# Reading a Binder Interface on a Winged Helix-Turn-Helix Protein

The most distinctive residue at this site is a tryptophan. It sits in a strand of the target, a winged helix-turn-helix DNA-binding protein from *Enterocloster lavalensis* (the chain shown may be one domain of it), and around it lie several lysines and arginines. Proteins of this family commonly use such basic surfaces to hold DNA. A binder here has to meet one broad aromatic ring and a good deal of positive charge.

Target sequence: MFRRTAIGTNGISETKNETDDTKETIALSLIRENPAITQKEIKEKMGISLVTVKRLMANLQKSGRIQRKGSSRSGTWQVEEPKD

Starting binder sequence: PSKLEKLADRLDKLTEKYGGYQEISMYVAFIMEGKESDLKWVKRQLKKIVKEDLEPEIREVIKEILEVLN

Predicted structure:
Amino acid sequence: MFRRTAIGTNGISETKNETDDTKETIALSLIRENPAITQKEIKEKMGISLVTVKRLMANLQKSGRIQRKGSSRSGTWQVEEPKD
Amino acid sequence: PSKLEKLADRLDKLTEKYGGYQEISMYVAFIMEGKESDLKWVKRQLKKIVKEDLEPEIREVIKEILEVLN
């Protein structure tokens, strides 16, 4: 009966989960821990859809935060660290 | 679904079938969203990847995607 209640729950006060920044940080941590991590493993650990994982990783690569090392089919991911 | 969306779905299924094509598989999401800047970037990546030693089925779908993106 109360299917429309989702519209009234905006602003979960303690989190900023409406942006990709939090998901990007988590994904980068997972990739640092395991550069050969698969999309399915990221999906399982983050609890998000596989489509979301793919988009997240493509955005990270497009923005230069990860780089593919090796071939497209058998490589790993390298997290690009900010220069200091 | 558009021709591009059908091709992207086929590519996604092929990468699941053969395994190990993580980079290609993630570009499917950009193709499905269809944002022009993402498609331009994906086109550049696929032009590099299509030259790799790929499964023939995967190569053929990438070539079709590139024709549509042209």
């Amino acid at each position: 009966m109360f299917r429309r209640t989702a519209i009234g729950t905006n602003g979960i006060s303690e989190t900023k989960n409406e942006t990709d920044d939090t998901k990007e940080t988590i994904a980068l941590s997972l990739i640092r821990e395991n550069p050969a991590i698969t999309q399915k493993e990221i999906k399982e650990k983050m609890g998000i859809s596989l489509v979301t994982v793919k988009r997240l990783m493509a955005n990270l690569q497009k923005s230069g935060r990860i780089q593919r090392k090796g071939s497209s089919r058998s490589g790993t991911w390298q997290v690009e660290e900010p220069k200091d | 679904p558009s021709k591009l969306e059908k091709l992207a779905d086929r590519l996604d299924k092929l990468t699941e079938k053969y395994g190990g094509y993580q980079e290609i598989s993630m570009y499917v999401a950009f193709i499905m969203e269809g944002k022009e800047s993402d498609l331009k970037w994906v086109k550049r990546q696929l032009k590099k990847i299509v030259k790799e030693d790929l499964e023939p089925e995967i190569r053929e779908v990438i070539k079709e995607i590139l024709e549509v993106l042209n």

The tryptophan is Trp77 of the target. In the starting design, a 70-residue minibinder, Glu23 and Met26 of the binder packed against it. Both belong to the binder's second helix, which lay along target residues from Gln39 to Lys62. The third helix added contacts to Lys62 and Ser72, and the first helix paired Asp12 with Lys54.

The structures and the binding outcomes below are a prediction model's reasonable guesses; nothing here was measured. Each step was compared with the best design so far.

## Aspartate in place of Ser25, leucine in place of Asp38

Where aspartate replaced Ser25 and leucine replaced Asp38, this binder's affinity was predicted to slip. The best design so far stayed as it was. Ser25, on the second helix, had hydrogen-bonded to the target's Gln39 and Lys54, while Asp38, on the third, had formed a salt bridge with Lys62. The model could not place the edited binder with confidence, so there were no new contacts to read. One likely factor is that leucine has no charge to offer Lys62, but the two edits were not separated.

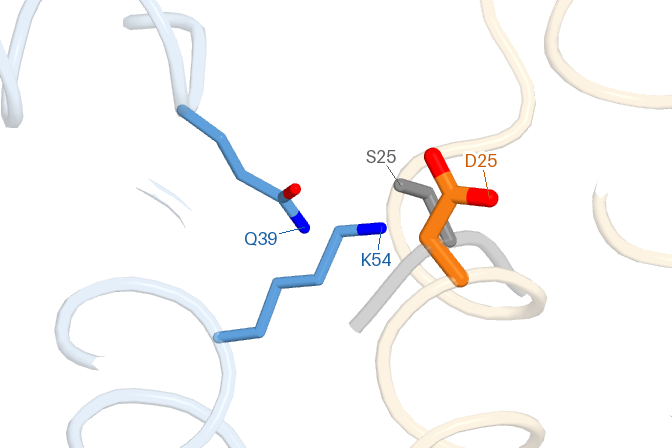
Close-up of aspartate in place of Ser25, with the target's Gln39 and Lys54 drawn; the old side chain is gray, the new one orange and the target blue. In every panel, a dashed line is a polar contact in that particular model; the text goes by what most predictions agree on, which may be fewer bonds.

## Arginine in place of Ser25, glutamine in place of Ile49

The double mutant with arginine in place of Ser25 and glutamine in place of Ile49 was classified, by prediction, as affinity-reducing, and it was set aside. Ser25 again gave up its place beside Gln39 and Lys54. Ile49, on the third helix, had packed against the target's Ser72. Once more the model gave no trustworthy placement. Arginine is much larger than serine, which may have made it hard to fit in that spot, though the edit at Ile49 could have contributed.

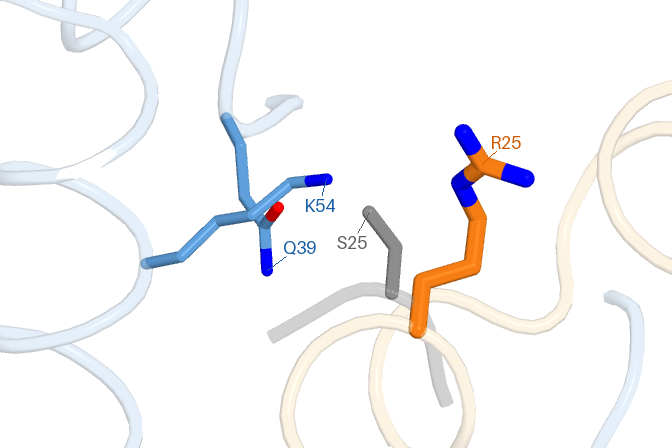
Close-up of arginine in place of Ser25, with the target's Gln39 and Lys54 drawn.

## Glutamate in place of Gln22, aspartate in place of Ser37, phenylalanine in place of Trp41

Introducing glutamate in place of Gln22, aspartate in place of Ser37 and phenylalanine in place of Trp41 gave a predicted improvement in binding, and this version became the best design so far. Residue 22, at the start of the second helix, kept its backbone hydrogen bond to Gln39 and its side-chain bond to that residue's backbone; it still packed on Thr38 but no longer on Gln39. Residue 37 stayed at the edge of contact with Lys62, and Phe41 covered Gln61 and Lys62 as the tryptophan had. Two added negative charges may suit so basic a surface, but the three edits cannot be credited separately.

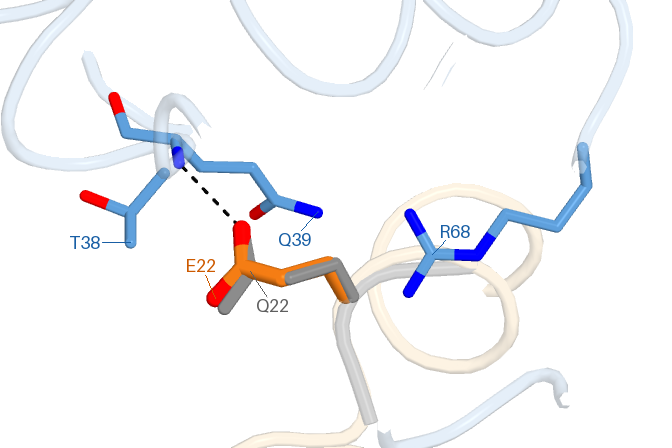
Close-up of glutamate in place of Gln22, with the target's Thr38, Gln39 and Arg68 drawn.

## Tyrosine in place of Lys13, arginine in place of Lys40

The effect of tyrosine in place of Lys13 and arginine in place of Lys40 on binding was predicted to be positive, and both edits were carried forward. Lys13 was on the binder's first helix and Lys40 on its third. Neither position had a steady contact with the target before or after the change. The contacts therefore do not explain the gain.

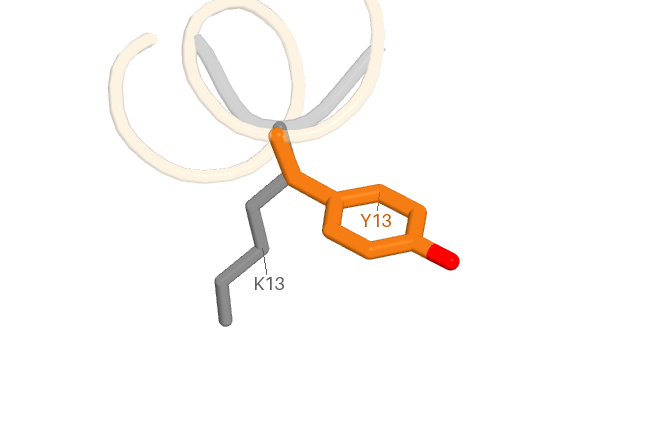
Close-up of tyrosine in place of Lys13, where no target residue is close enough to be drawn.

## Phenylalanine in place of Glu22, tyrosine in place of Phe30

Where phenylalanine replaced Glu22 and tyrosine replaced Phe30, this binder's affinity was expected to fall, and the best design so far was kept. Phe22 still packed on Thr38 and kept its backbone bond to Gln39, but the side-chain bond to Gln39's backbone was gone. On the same helix, Tyr30 kept the packing on Ala58, Asn59 and Lys62 and added hydrogen bonds to Asn59 and to the backbone of Ala58 and Asn59. A phenylalanine side chain cannot hydrogen-bond as glutamate does, which may account for the loss, though this step alone could not settle it.

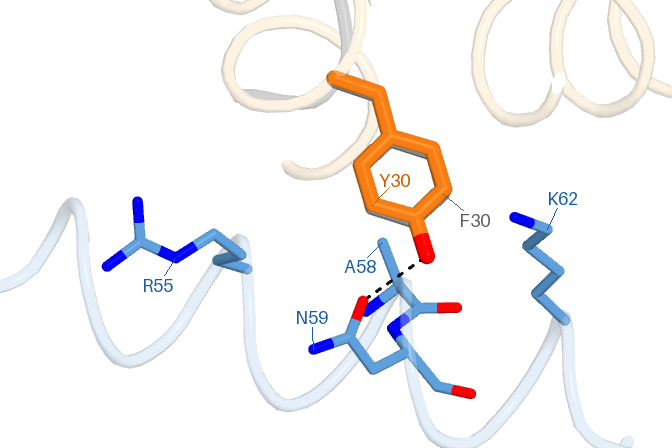
Close-up of tyrosine in place of Phe30, with the target's Arg55, Ala58, Asn59 and Lys62 drawn.

## Isoleucine in place of Asp9

The mutant with isoleucine in place of Asp9 was classified as affinity-enhancing by the model, and it became the best design so far. Residue 9 sat on the first helix without a steady contact to the target, and isoleucine made none either. The edit was tried alone, so the predicted gain belongs to it, but the interface offers no reason for it.

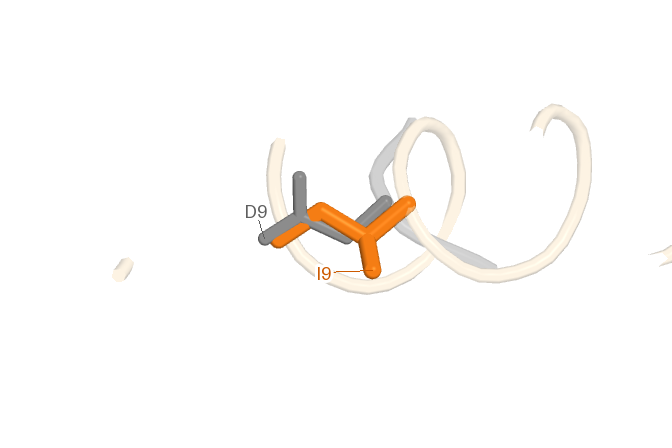
Close-up of isoleucine in place of Asp9, where no target residue is close enough to be drawn.

## Phenylalanine in place of Met26, valine in place of Glu33

Introducing phenylalanine in place of Met26 and valine in place of Glu33 brought a large predicted decline in binding, and neither edit was kept. Met26, in the middle of the second helix, had touched Lys54, Met57, Ala58, Gln61 and Trp77. Phe26 held on to Lys54, Met57 and Trp77 and reached Gln39, but lost Ala58 and Gln61. Glu33, further along the helix, had packed on Arg55 and formed a salt bridge with it; Val33 had no steady contact at all. Valine carries no charge to pair with arginine, a plausible part of the cost, but the two edits were made together.

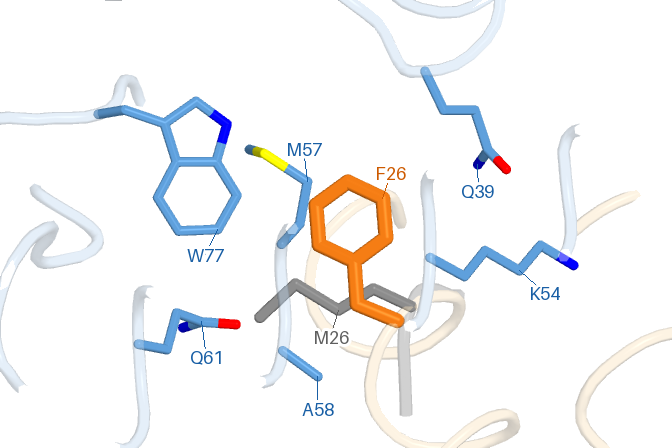
Close-up of phenylalanine in place of Met26, with the target's Gln39, Lys54, Met57, Ala58, Gln61 and Trp77 drawn.

## Valine in place of Ile24

The effect of valine in place of Ile24 on binding was predicted to be positive, and the edit was carried forward. Ile24, on the second helix, had packed against the target's Ser72, and the smaller valine only grazed it. Meanwhile Tyr21, in the loop just before, gained a backbone-to-backbone hydrogen bond with Arg73. That new bond may outweigh the lost packing.

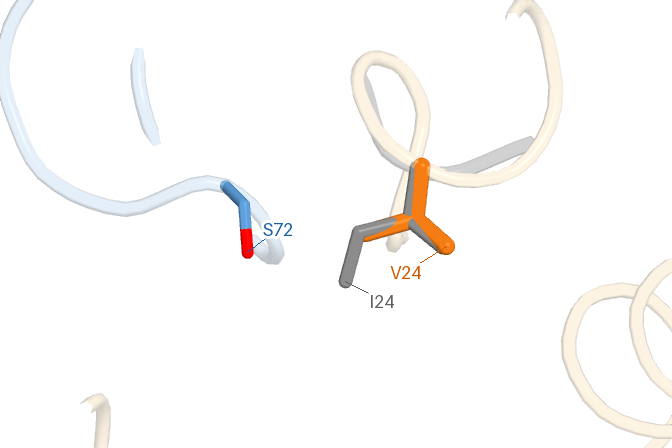
Close-up of valine in place of Ile24, with the target's Ser72 drawn.

## Asparagine in place of Glu22

Where asparagine replaced Glu22, this binder's affinity was predicted to drop, so glutamate stayed. Glu22 had packed on Thr38 and Gln39 and bonded to Gln39 through both backbone and side chain; Asn22 kept only its backbone bond. Elsewhere Glu23 gained a salt bridge with Arg68, while Tyr21 lost its backbone bond with Arg73 and Ser25 its bond to Lys54. Asparagine is shorter than glutamate and uncharged, which probably left it less able to hold this corner.

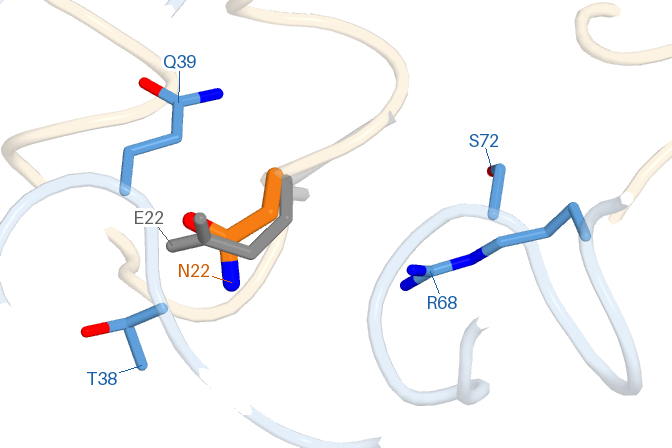
Close-up of asparagine in place of Glu22, with the target's Thr38, Gln39, Arg68 and Ser72 drawn.

## Isoleucine in place of Met26, isoleucine in place of Tyr27, alanine in place of Phe30

The triple mutant with isoleucine in place of Met26 and of Tyr27, and alanine in place of Phe30, was classified as strongly affinity-reducing by prediction, and it was dropped. All three positions lie on the second helix. Met26 had its broad contact around Trp77, Tyr27 a hydrogen bond to Gln61, and Phe30 its packing on Ala58, Asn59 and Lys62. The model found no reliable placement for the mutant. Isoleucine cannot replace tyrosine's hydrogen bond, which may be one factor among several.

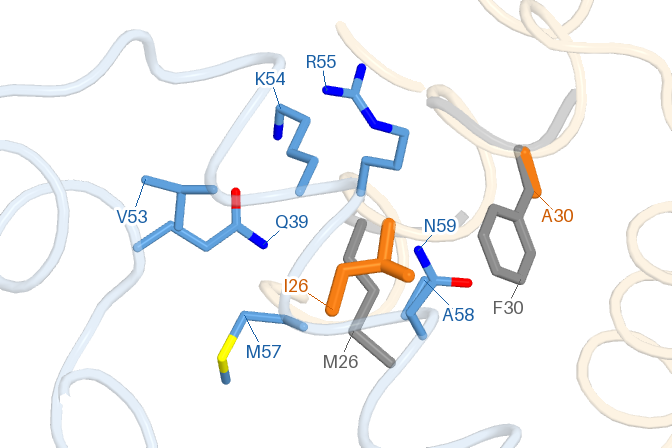
Close-up of isoleucine in place of Met26 and alanine in place of Phe30, laid onto the earlier design's pose, with the target's Gln39, Val53, Lys54, Arg55, Met57, Ala58 and Asn59 drawn.

## Serine in place of Phe30

Introducing serine in place of Phe30 produced no real shift in predicted binding, and the best design so far was left alone. The small serine only just reached Ala58, and the packing on Asn59 and Lys62 disappeared. Glu22 gained a backbone-to-backbone hydrogen bond with Ser72 but no longer packed on Gln39. The aromatic contact at position 30 perhaps contributed little, or its loss was offset elsewhere.

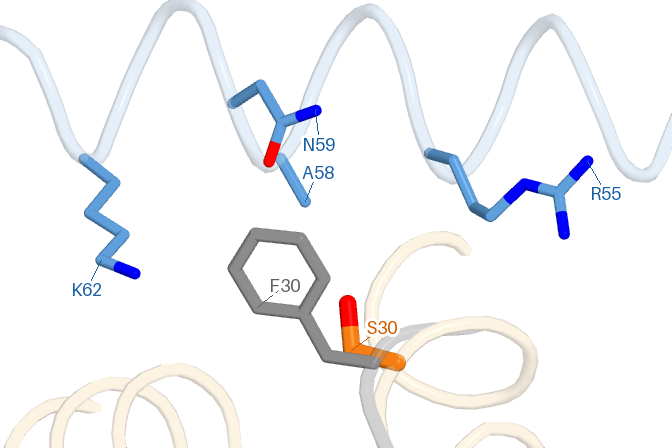
Close-up of serine in place of Phe30, with the target's Arg55, Ala58, Asn59 and Lys62 drawn.

## Isoleucine in place of Gly19

The effect of isoleucine in place of Gly19 on binding was predicted to be negative, and glycine was retained. Gly19, in the loop before the second helix, had come only marginally near Arg73. Ile19 made a backbone hydrogen bond to it, Tyr21 exchanged its backbone bond with Arg73 for another hydrogen bond to that residue, and Glu23 gained a salt bridge with Arg68. Against this, Glu16 lost its salt bridge with the target's Lys40, and Met26 its packing on Gln61. Any side chain is bulkier than glycine's, and the added size may have disturbed the neighboring contacts.

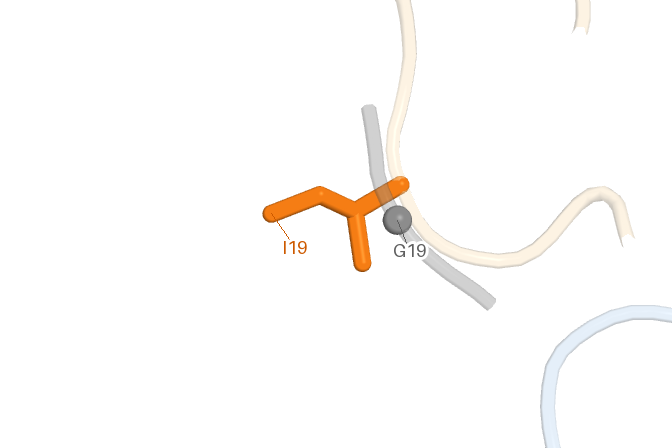
Close-up of isoleucine in place of Gly19, where no target residue is close enough to be drawn.

## Alanine in place of Glu16, alanine in place of Gly19, glutamate in place of Asp38

Where alanine replaced Glu16 and Gly19, and glutamate replaced Asp38, this binder's affinity was predicted to decrease, and the best design so far stood. Ala16 lost the first helix's salt bridge with Lys40. Ala19 made a backbone bond to Arg73, while Tyr21 lost its own backbone bond there. Glu38 paired with Arg55 instead of Lys62, and the binder's Glu55 let go of Arg73. Alanine's lack of charge at position 16 offers a partial reason, but the edits were not separated.

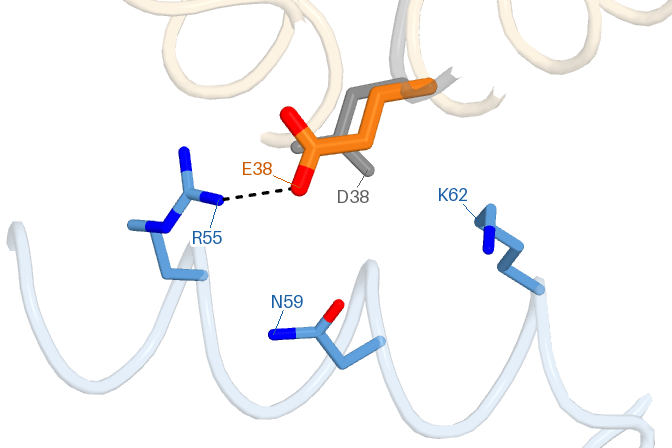
Close-up of glutamate in place of Asp38, with the target's Arg55, Asn59 and Lys62 drawn.

## Serine in place of Gly19

The mutant with serine in place of Gly19 was classified as affinity-reducing by the model, and it was not adopted. Ser19 made a backbone hydrogen bond to Arg73, and Glu23 again gained its salt bridge with Arg68. Yet Asp12 lost its pairing with Lys54, Glu16 its pairing with Lys40, and Tyr21 its backbone bond with Arg73. Even this small side chain was predicted to cost binding, in keeping with a loop that favors glycine.

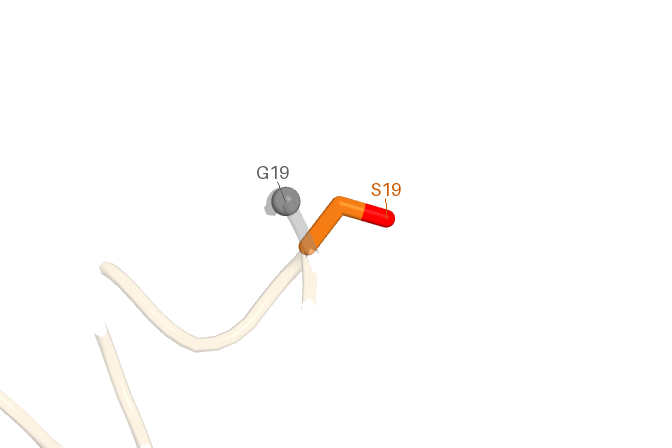
Close-up of serine in place of Gly19, where no target residue is close enough to be drawn.

## Tyrosine in place of Phe30

Introducing tyrosine in place of Phe30, this time alone, left predicted binding about the same, and phenylalanine stayed. Tyr30 kept the packing on Ala58, Asn59 and Lys62 and again added hydrogen bonds to Asn59 and to the backbone of Ala58 and Asn59. The added polar group seems to have brought little net benefit. The result also suggests that phenylalanine at position 22 carried most of the loss when these two edits were paired.

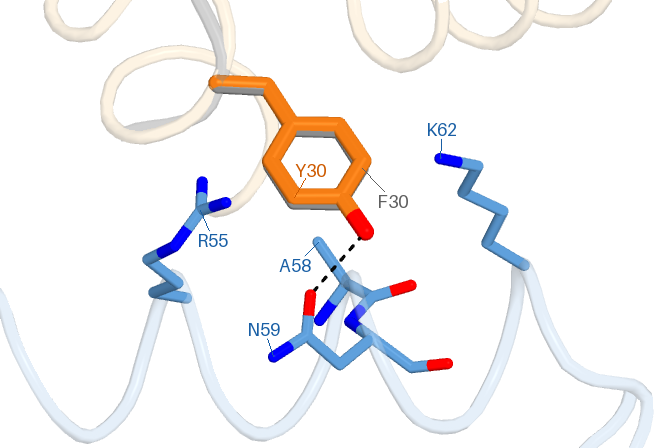
Close-up of tyrosine in place of Phe30, with the target's Arg55, Ala58, Asn59 and Lys62 drawn.

## Isoleucine in place of Leu54

The effect of isoleucine in place of Leu54 on binding was predicted to be negative, and leucine was kept. Residue 54, in the binder's closing loop, brushed Ser72 equally lightly in both versions. The one visible change was that Tyr21 lost its backbone bond with Arg73. Leucine and isoleucine are alike in size and polarity, so the contacts explain the result only weakly.

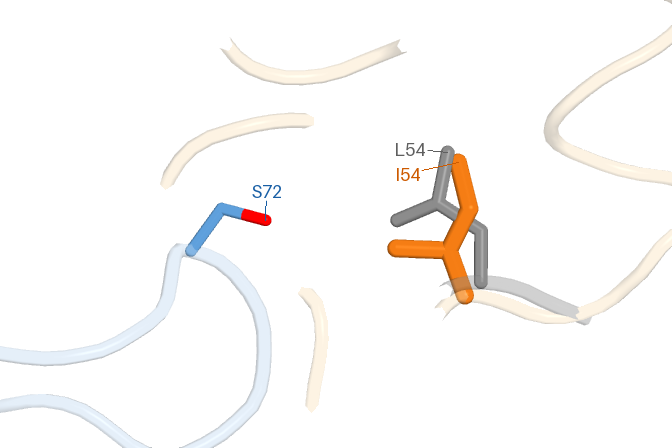
Close-up of isoleucine in place of Leu54, with the target's Ser72 drawn.

## The overall best, and what this target wants

The overall best was the design reached with valine at position 24. It carried Ile9, Tyr13, Glu22, Val24, Asp37, Arg40 and Phe41, and was predicted to bind far better than the start.

Final binder sequence: PSKLEKLAIRLDYLTEKYGGYEEVSMYVAFIMEGKEDDLRFVKRQLKKIVKEDLEPEIREVIKEILEVLN

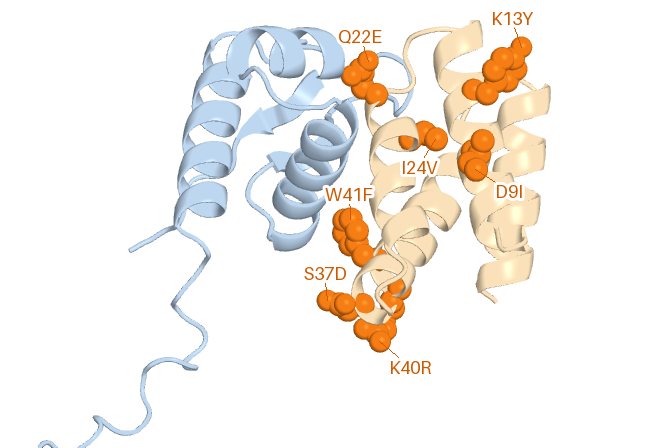
The whole final complex, with the target in pale blue, the binder in pale orange and the side chains that differ from the start as orange spheres.

The predictions favor a second helix that carries most of the interface. Position 22 wants a glutamate that bonds to Gln39 and packs beside Thr38; asparagine alone was predicted to be worse, as was phenylalanine in a pair. Position 25 wants a small, neutral, polar serine between Gln39 and Lys54, since both charged replacements came with losses, though never alone. Position 26 appears to want the flexible, greasy methionine against Trp77, with the same reservation. Position 24 favors valine over isoleucine, while position 30 accepted phenylalanine, tyrosine or serine about equally.

Around that helix, the basic surface calls for acidic side chains. In the final model, Asp12 paired with Lys54, Glu16 with Lys40, Asp37 and Asp38 with Lys62, and Glu55 with Arg73. Edits that removed such charges at positions 16, 33 and 38 were predicted to hurt, but always in company with others. Phe41 served well over Gln61 and Lys62, and Ile49 and Glu52 held Ser72.

The clearest thing to avoid is a side chain at position 19: isoleucine and serine each lowered predicted binding alone, and alanine did so in a group. It also seems wise to protect Tyr21's backbone bond with Arg73, which was missing from several weaker variants. Finally, the gains from edits at positions 9, 13 and 40, which do not touch the target, remain unexplained, and are better treated as observations than as rules.